Designing a nanobody against a Morchella CENP-V/GFA domain-containing protein

This site poses a problem of mixed chemistry. An acidic stretch of the target lies near hydrophobic side chains and exposed backbone, and a binder must repay the cost of stripping water from every polar group it covers. The binder is a 114-residue nanobody with three binding loops, CDR1 to CDR3.

Target, the Morchella protein or possibly one domain of it: MPANAVPPAKCLCGGIKLTFEEDAEPEVNYCYCKHCSAGAGGLYQLNFAFNETAVTIEDPQKLMAVYIITGCESGKPKPKYFCGKCGCTMFTKPEALPGKMFVKGSLVEGGSNFKPTAELFIKYRPSFVVPVEGAAQLESQ

Starting nanobody: QVQLVESGGGLVQAEGSLRLSCLVSGDISMNLPMGWYRQAPGKQREFVARIGGRGRLKYADSVRGRFTISKDNSKKTLYLQMGSLQPEDTAVYYCRLEALRVYWGQGTQVTVSS

A model of the two together, with the target as the first chain:
């Protein structure tokens, strides 16, 4: 792999693997919206926002399932794709951002080491959570 | 609210040098991919150079070896050092920043006389 390529993502059982174009440059962000925090089971969701054309999905056992999140602040649905065997959320495809895949960064090899460039829906950030220095602080999107 | 403002263009003789600057303002990270594009009269806008969010450099074949892209995060400025300029480098040069949406500057004119 050339330098700076984003490593693959896998669900916990390994049945679904995502690989990325060699020179893809996803936006790395934290999203504090209520659907993201609920989906992550944490205070925020770590996202790698790719163009969908940069993502290859390998799912030979056809494990991937989908749940359509509605009631988003965007007013548009957000399909959530997850492993039906182990339950890991792999990515979302918000209709508010056509053509984008928000890959869940905790499943990316070494993904926790990628510093975000933006924090989204910051009105929901708990007051005790310190903003990431240098990241844009956005009320939406 | 996010603005990209290019400067440093002008008239220069062939084989000369220019340094373009792009000042980034607003609440946006300097660690996003940024680059330079150019558009000559009657032609489509074309890629010149790009610096990725993690520092990967990419150049159009026509400028490789002559142009250098760089940035200074403390000054929120992207640069293009242009050397060995030729008349075919004459164009409006645009700064680009790649976030969830793409931002463009309004351009700066570079004119290379023979």
């Amino acid at each position: 792999m050339p330098a700076n390529a984003v490593p693959p993502a896998k669900c916990l059982c390994g049945g679904i693997k995502l690989t990325f174009e060699e020179d893809a440059e996803p936006e790395v962000n934290y999203c504090y919206c209520k659907h993201c925090s609920a989906g992550a089971g944490g205070l925020y969701q770590l996202n790698f926002a790719f163009n969908e054309t940069a993502v290859t999905i390998e799912d030979p056992q056809k494990l991937m399932a989908v749940y359509i999140i509605t009631g988003c602040e965007s007013g548009k649905p957000k399909p959530k794709y997850f492993c039906g065997k182990c339950g890991c959320t792999m990515f979302t495809k918000p209709e508010a951002l056509p053509g984008k895949m928000f890959v869940k960064g905790s499943l990316v090899e070494g993904g926790s080491n990628f510093k975000p460039t933006a924090e989204l829906f910051i009105k929901y950030r708990p007051s005790f959570v310190v903003p990431v220095e240098g990241a844009a602080q956005l009320e939406s999107q | 609210q996010v603005q990209l403002v290019e400067s440093g263009g002008g008239l220069v003789q062939a084989e000369g040098s220019l340094r373009l600057s792009c000042l980034v303002s607003g609440d946006i990270s300097m660690n996003l991919p940024m680059g330079w594009y150019r558009q000559a009269p009657g032609k489509q806008r074309e890629f010149v150079a790009r610096i990725g969010g993690r520092g990967r450099l990419k150049y159009a074949d026509s400028v490789r070896g002559r142009f250098t892209i760089s940035k200074d995060n403390s000054k929120k400025t992207l640069y293009l050092q242009m050397g060995s300029l030729q008349p075919e480098d004459t164009a409006v040069y645009y700064c680009r920043l790649e976030a969830l949406r793409v931002y463009w500057g309004q351009g700066t004119q570079v004119t290379v006389s023979s």

All structures and outcomes here are computed, and experiments might show something different. Residues are numbered sequentially along each chain, without an antibody numbering scheme. Every edit is to the binder, and each variant is compared with the baseline, the best design so far.

1. Q: This variant changes leucine 32 to tyrosine in CDR1 and arginine 50 to tyrosine in CDR2. Leu32 rests against target Thr117, while Arg50 only grazes target Asp23 and Glu25. Would one anticipate a drop in predicted binding? A: Yes, weaker binding is predicted, and the starting design remains the baseline. No reliable binding position emerges. Either a crowded ring at 32 or the loss of positive charge beside the acids could be responsible.

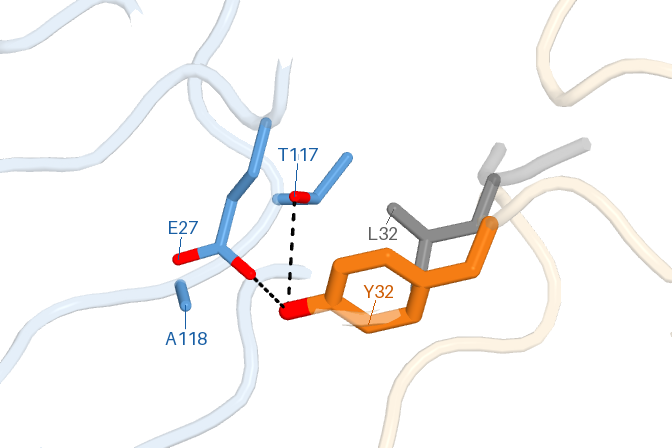
Leucine 32 to tyrosine near target Glu27, Thr117 and Ala118, with the old side chain gray, the new one orange and target residues blue. Dashes in these pictures mark polar contacts in a single prediction; only those that persist from model to model count as bonds in the text.

2. Q: Isoleucine 28, in CDR1, brushes target Ala136, and arginine 56, in CDR2, lies against target Asp23. Would you expect isoleucine 28 to valine with arginine 56 to lysine to help engagement? A: No, predicted engagement is about the same, so the baseline stands. Val28 remains peripheral and Lys56 forms a salt bridge with Asp23. Both edits preserve the side chain's character, which probably explains the tolerance.

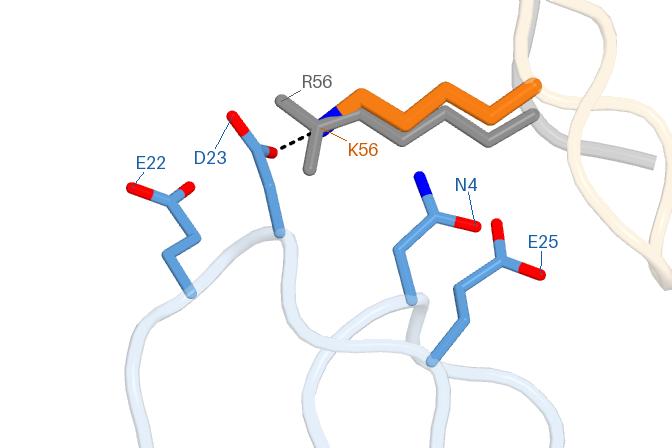
Arginine 56 to lysine, with target Asn4, Glu22, Asp23 and Glu25.

3. Q: Lysine 58, in CDR2, makes a salt bridge with target Asp23, while arginine 101, in CDR3, has no steady partner. Is lysine 58 to tyrosine with arginine 101 to threonine a downgrade? A: Yes, a predicted downgrade, and neither edit is kept. The binder's placement becomes uncertain. Tyrosine cannot make the salt bridge, and both edits remove positive charge that may draw the binder to this acidic site.

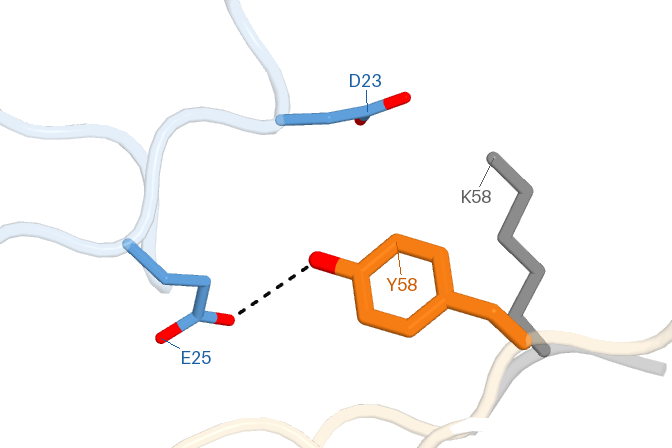
Lysine 58 to tyrosine, with target Asp23 and Glu25.

4. Q: The backbone of glycine 53, in CDR2, hydrogen-bonds to target Glu25. Would glycine 53 to proline be expected to mature affinity? A: No, it erodes predicted affinity and is dropped. No convincing complex forms in the model. Proline lacks a backbone NH to donate and restricts the loop's shape, either of which could spoil this contact.

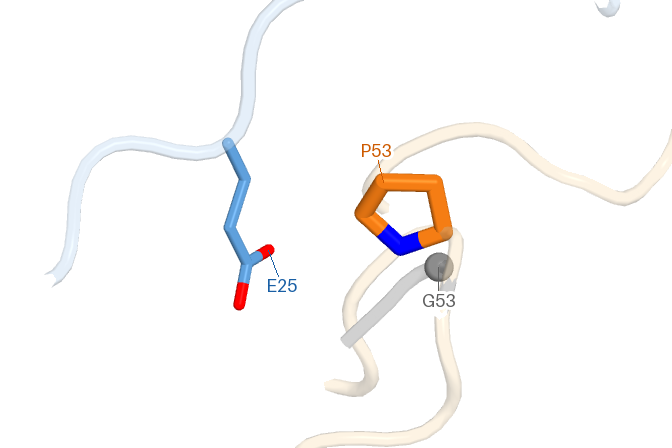
Glycine 53 to proline, beside target Glu25.

5. Q: Proline 33, in CDR1, lies against the target Glu25 that binder Gly53 bonds to. Would you expect proline 33 to lysine with glycine 53 to threonine to loosen the hold? A: No, the modelled hold is essentially unchanged, as is the baseline. Lys33 still touches Glu25. Thr53 keeps the backbone bond and adds hydrogen bonds to Glu25 and the backbone of target Pro26, while binder Glu98 pairs with target Lys100. Position 53 evidently can take a side chain, but the contacts do not explain why these additions bring no gain.

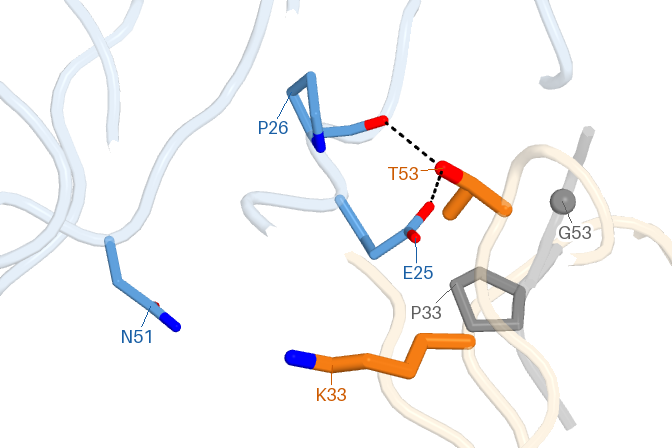
Glycine 53 to threonine and proline 33 to lysine, with target Glu25, Pro26 and Asn51.

6. Q: Leucine 32 to proline and lysine 58 to leucine replace the residues touching target Thr117 and Asp23, respectively. Would one anticipate poorer predicted binding than the baseline's? A: Yes, poorer binding is predicted, and both edits are discarded. The model finds no dependable arrangement. Proline may distort CDR1, and the Lys58 salt bridge is again removed, but their effects cannot be separated.

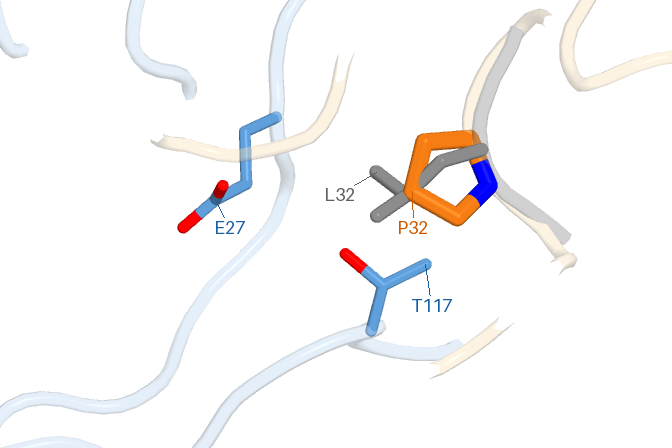
Leucine 32 to proline, laid onto the earlier design's pose, with target Glu27 and Thr117.

7. Q: Arginine 54, in CDR2, bonds to the backbone of target Asn4 and touches target Phe114. Leucine 100, in CDR3, contacts target Phe102 and Glu27, bonding to the latter through its own backbone. Would you expect arginine 54 to isoleucine with leucine 100 to arginine to help engagement? A: No, they are predicted to hinder it greatly, and are rejected. With no trustworthy pose, the cause is an inference: Ile54 has no side-chain hydrogen-bond donor, and Arg100 brings charge to a largely hydrophobic patch near target Lys100.

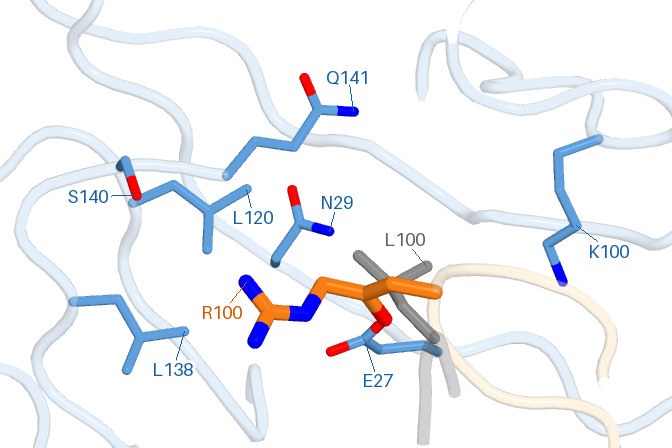
Leucine 100 to arginine, with target residues including Glu27, Asn29, Lys100 and Gln141.

8. Q: Aspartate 27, in CDR1, touches target Ala136 and hydrogen-bonds to the backbone of target Gln137. Glycine 52, in CDR2, skims target Glu25. Should aspartate 27 to threonine with glycine 52 to proline count as a downgrade? A: Yes, the model makes it a downgrade, so the baseline stays. The docking is unresolved. Threonine may fall short of the target strand, or proline may bend CDR2 unfavorably.

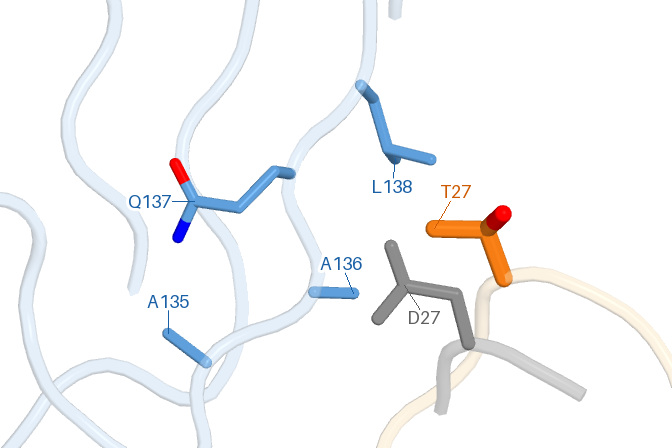
Aspartate 27 to threonine, with target Ala135, Ala136, Gln137 and Leu138.

9. Q: Serine 29, in CDR1, sits against target Thr117. Would serine 29 to tyrosine be expected to mature affinity? A: No, predicted affinity falls sharply, and serine stays. The binder has no well-defined position on the target. This lone edit suggests too little room for an aromatic ring.

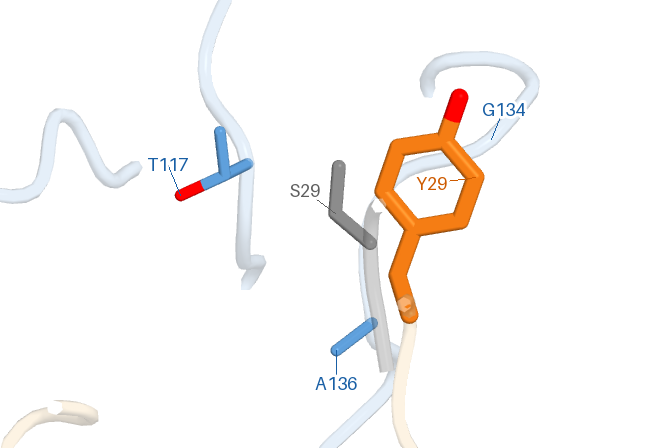
Serine 29 to tyrosine, with target Thr117, Gly134 and Ala136.

10. Q: Aspartate 27 to leucine and glycine 53 to asparagine alter the residues that bond to target Gln137 and Glu25, respectively. Would you expect a looser hold? A: Yes, a much looser one is predicted, and neither edit survives. No credible pose is found. Leucine's side chain cannot hydrogen-bond to the strand, a plausible cause, though Asn53 may also contribute.

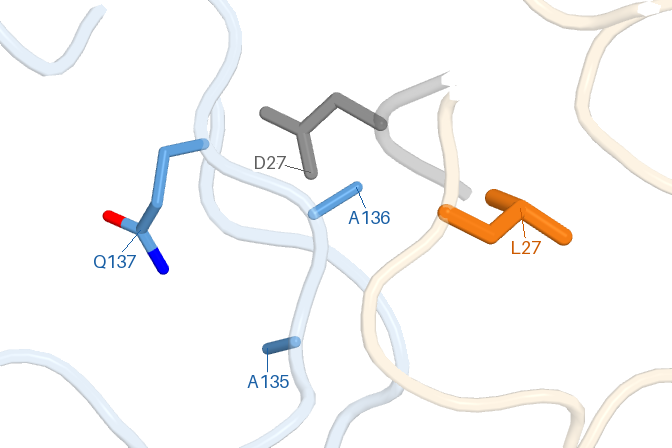
Aspartate 27 to leucine, laid onto the earlier design's pose, with target Ala135, Ala136 and Gln137.

11. Q: The same partners of target Gln137 and Glu25 now change by aspartate 27 to tyrosine and glycine 53 to aspartate. Would one anticipate a decline in modelled binding? A: Yes, far weaker binding is predicted, leaving the baseline in place. The complex is poorly defined. Tyr27 may fit badly against the strand, and Asp53 may repel Glu25.

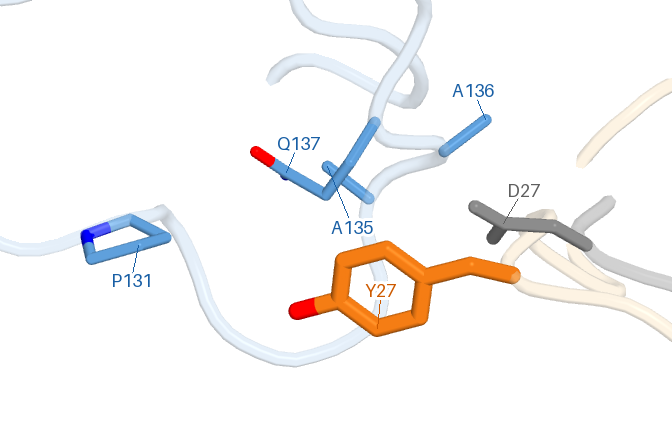
Aspartate 27 to tyrosine, with target Pro131, Ala135, Ala136 and Gln137.

12. Q: Would you expect serine 29 to lysine, at the contact with target Thr117, to help engagement? A: No, it is expected to hinder engagement severely, and is set aside. Again the model cannot place the binder with confidence. A flexible cation fares like the aromatic ring, pointing to size as the likely shared problem.

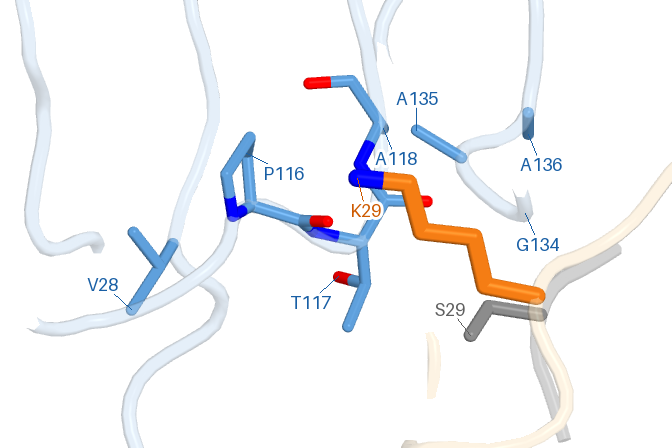
Serine 29 to lysine, laid onto the earlier design's pose, with target residues including Pro116, Thr117, Ala118 and Ala136.

13. Q: Is aspartate 27 to glutamate, at the contact with target Ala136 and the Gln137 backbone, a downgrade? A: No, it is a predicted upgrade and becomes the baseline. Binder Glu27 retains both contacts and also reaches target Leu138. The extra methylene probably improves packing while preserving the carboxylate, which threonine, leucine and tyrosine all lack.

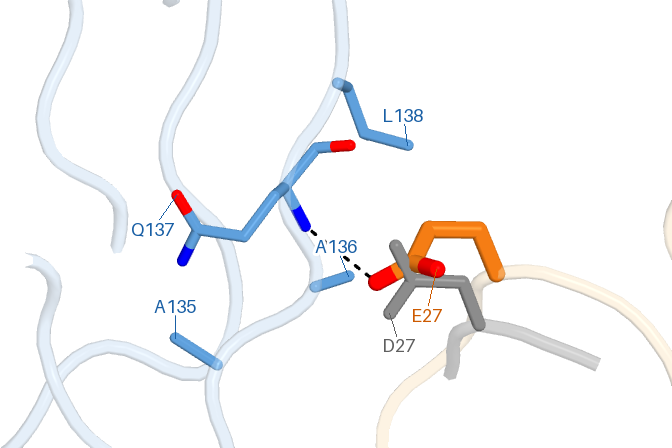
Aspartate 27 to glutamate, with target Ala135, Ala136, Gln137 and Leu138.

14. Q: In this baseline, proline 33 touches target Glu25. Leucine 100 touches target Glu27, Leu97 and Phe102, with a backbone bond to that glutamate. Would proline 33 to leucine with leucine 100 to isoleucine be expected to mature affinity? A: Yes, computed affinity improves, and both edits carry forward. Leu33 stays against Glu25, while Ile100 keeps its predecessor's contacts and adds target Gln141. Binder Arg50 gains a salt bridge with target Asp23, and binder Glu98 engages target Asn51 and Lys100. The loops may seat better, though neither edit can be credited alone.

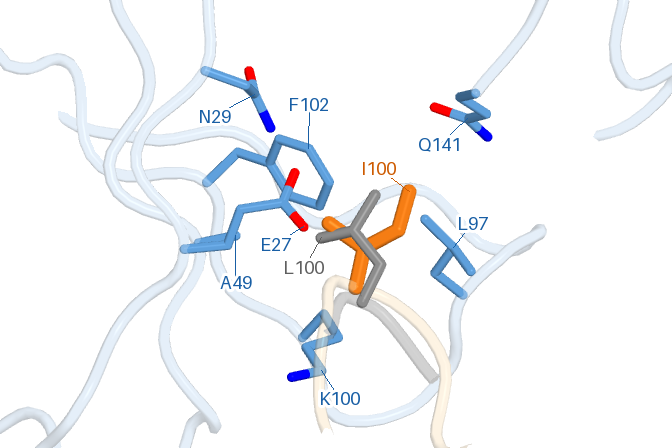
Leucine 100 to isoleucine, with target residues including Glu27, Leu97, Phe102 and Gln141.

15. Q: Leucine 32 now lies against target Glu27 and Thr117, while methionine 34, also in CDR1, makes no lasting target contact. Would you expect leucine 32 to asparagine with methionine 34 to leucine to loosen the hold? A: No, the predicted hold tightens, and this variant becomes the baseline. Asn32 hydrogen-bonds to both target residues, and Leu34 remains out of contact. Binder Arg50 adds a bond to the backbone of target Asp23, while binder Gly53 and Ile100 lose their backbone bonds to target Glu25 and Glu27. A compact amide plausibly suits these polar neighbors better than leucine, although Leu34 could help indirectly.

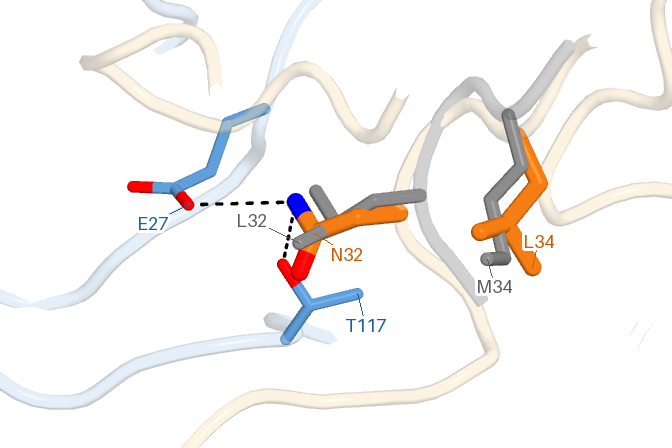
Leucine 32 to asparagine and methionine 34 to leucine, with target Glu27 and Thr117.

16. Q: Arginine 54 now makes a salt bridge with target Glu25, besides bonding to the backbone of target Asn4 and touching target Phe114. Would one anticipate a drop in computed binding from arginine 54 to leucine? A: Yes, weaker binding is predicted, so arginine stays. Leu54 holds no steady contact, and new contacts elsewhere, such as binder Arg56 with the backbone of target Asp23, do not compensate. Like isoleucine, leucine lacks the reach and charge this position seems to need.

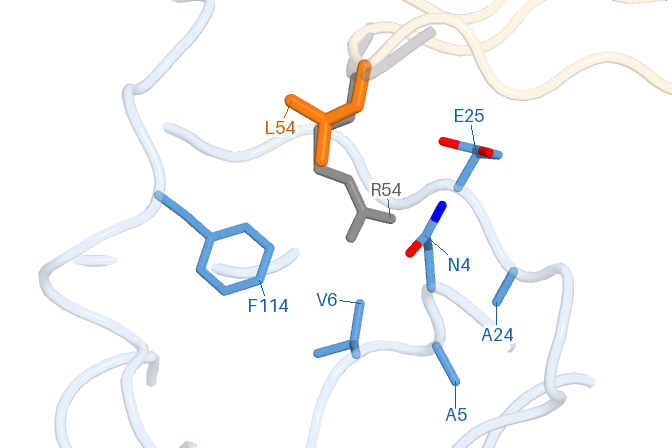
Arginine 54 to leucine, with target residues including Asn4, Glu25 and Phe114.

17. Q: Asparagine 32 hydrogen-bonds to target Glu27 and Thr117. Would you expect asparagine 32 to tyrosine to help engagement? A: No, it is predicted to hinder engagement markedly, and the baseline is retained. No reliable pose remains. Tyrosine can hydrogen-bond, but its ring is probably too large here, consistent with variant 1.

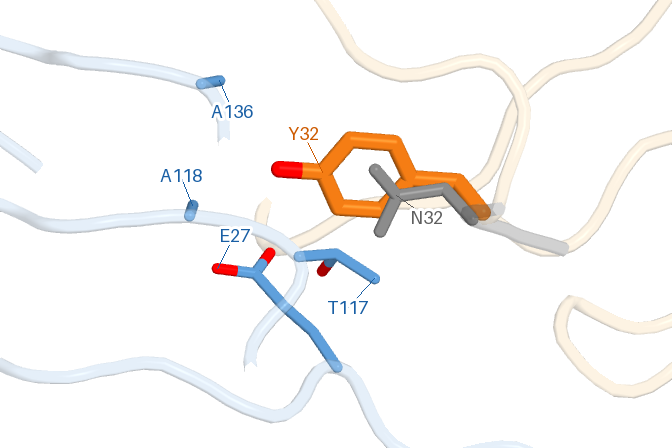
Asparagine 32 to tyrosine, with target Glu27, Thr117, Ala118 and Ala136.

The best design is variant 15, which carries aspartate 27 to glutamate, leucine 32 to asparagine, proline 33 to leucine, methionine 34 to leucine and leucine 100 to isoleucine. It is predicted to bind far better than the start, with moderate confidence in the modelled interface.

Final nanobody: QVQLVESGGGLVQAEGSLRLSCLVSGEISMNNLLGWYRQAPGKQREFVARIGGRGRLKYADSVRGRFTISKDNSKKTLYLQMGSLQPEDTAVYYCRLEAIRVYWGQGTQVTVSS

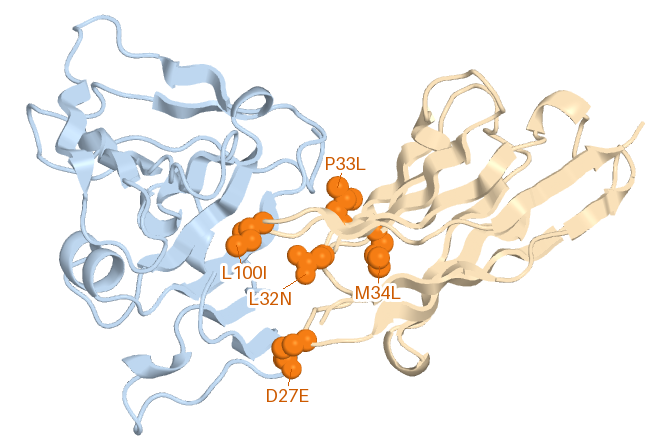
The whole final complex, with the target pale blue, the binder pale orange and side chains that differ from the start as orange spheres.

The predictions favor a positively charged CDR2, with Arg50, Arg54, Arg56 and Lys58 facing the target's acidic stretch from Glu22 to Glu25. Arg54 has the most direct support, and lysine appears acceptable at 56. In CDR1 they favor glutamate at 27 against the target's Ala136 to Leu138 strand, a small residue at 29 beside target Thr117, and a compact polar one at 32 bonding to target Glu27 and Thr117. Leucine at 33 and 34 suits the model, though each is tested only with another edit. In CDR3 they favor an aliphatic residue at 100 against target Leu97 and Phe102, and an acid at 98 meeting target Lys100.

The predictions argue most clearly against large side chains at 29, tyrosine at 32, proline at 53 and leucine at 54. Paired edits also caution against losing the acid at 27 or the positive charge at 58, and against placing a charge at 100.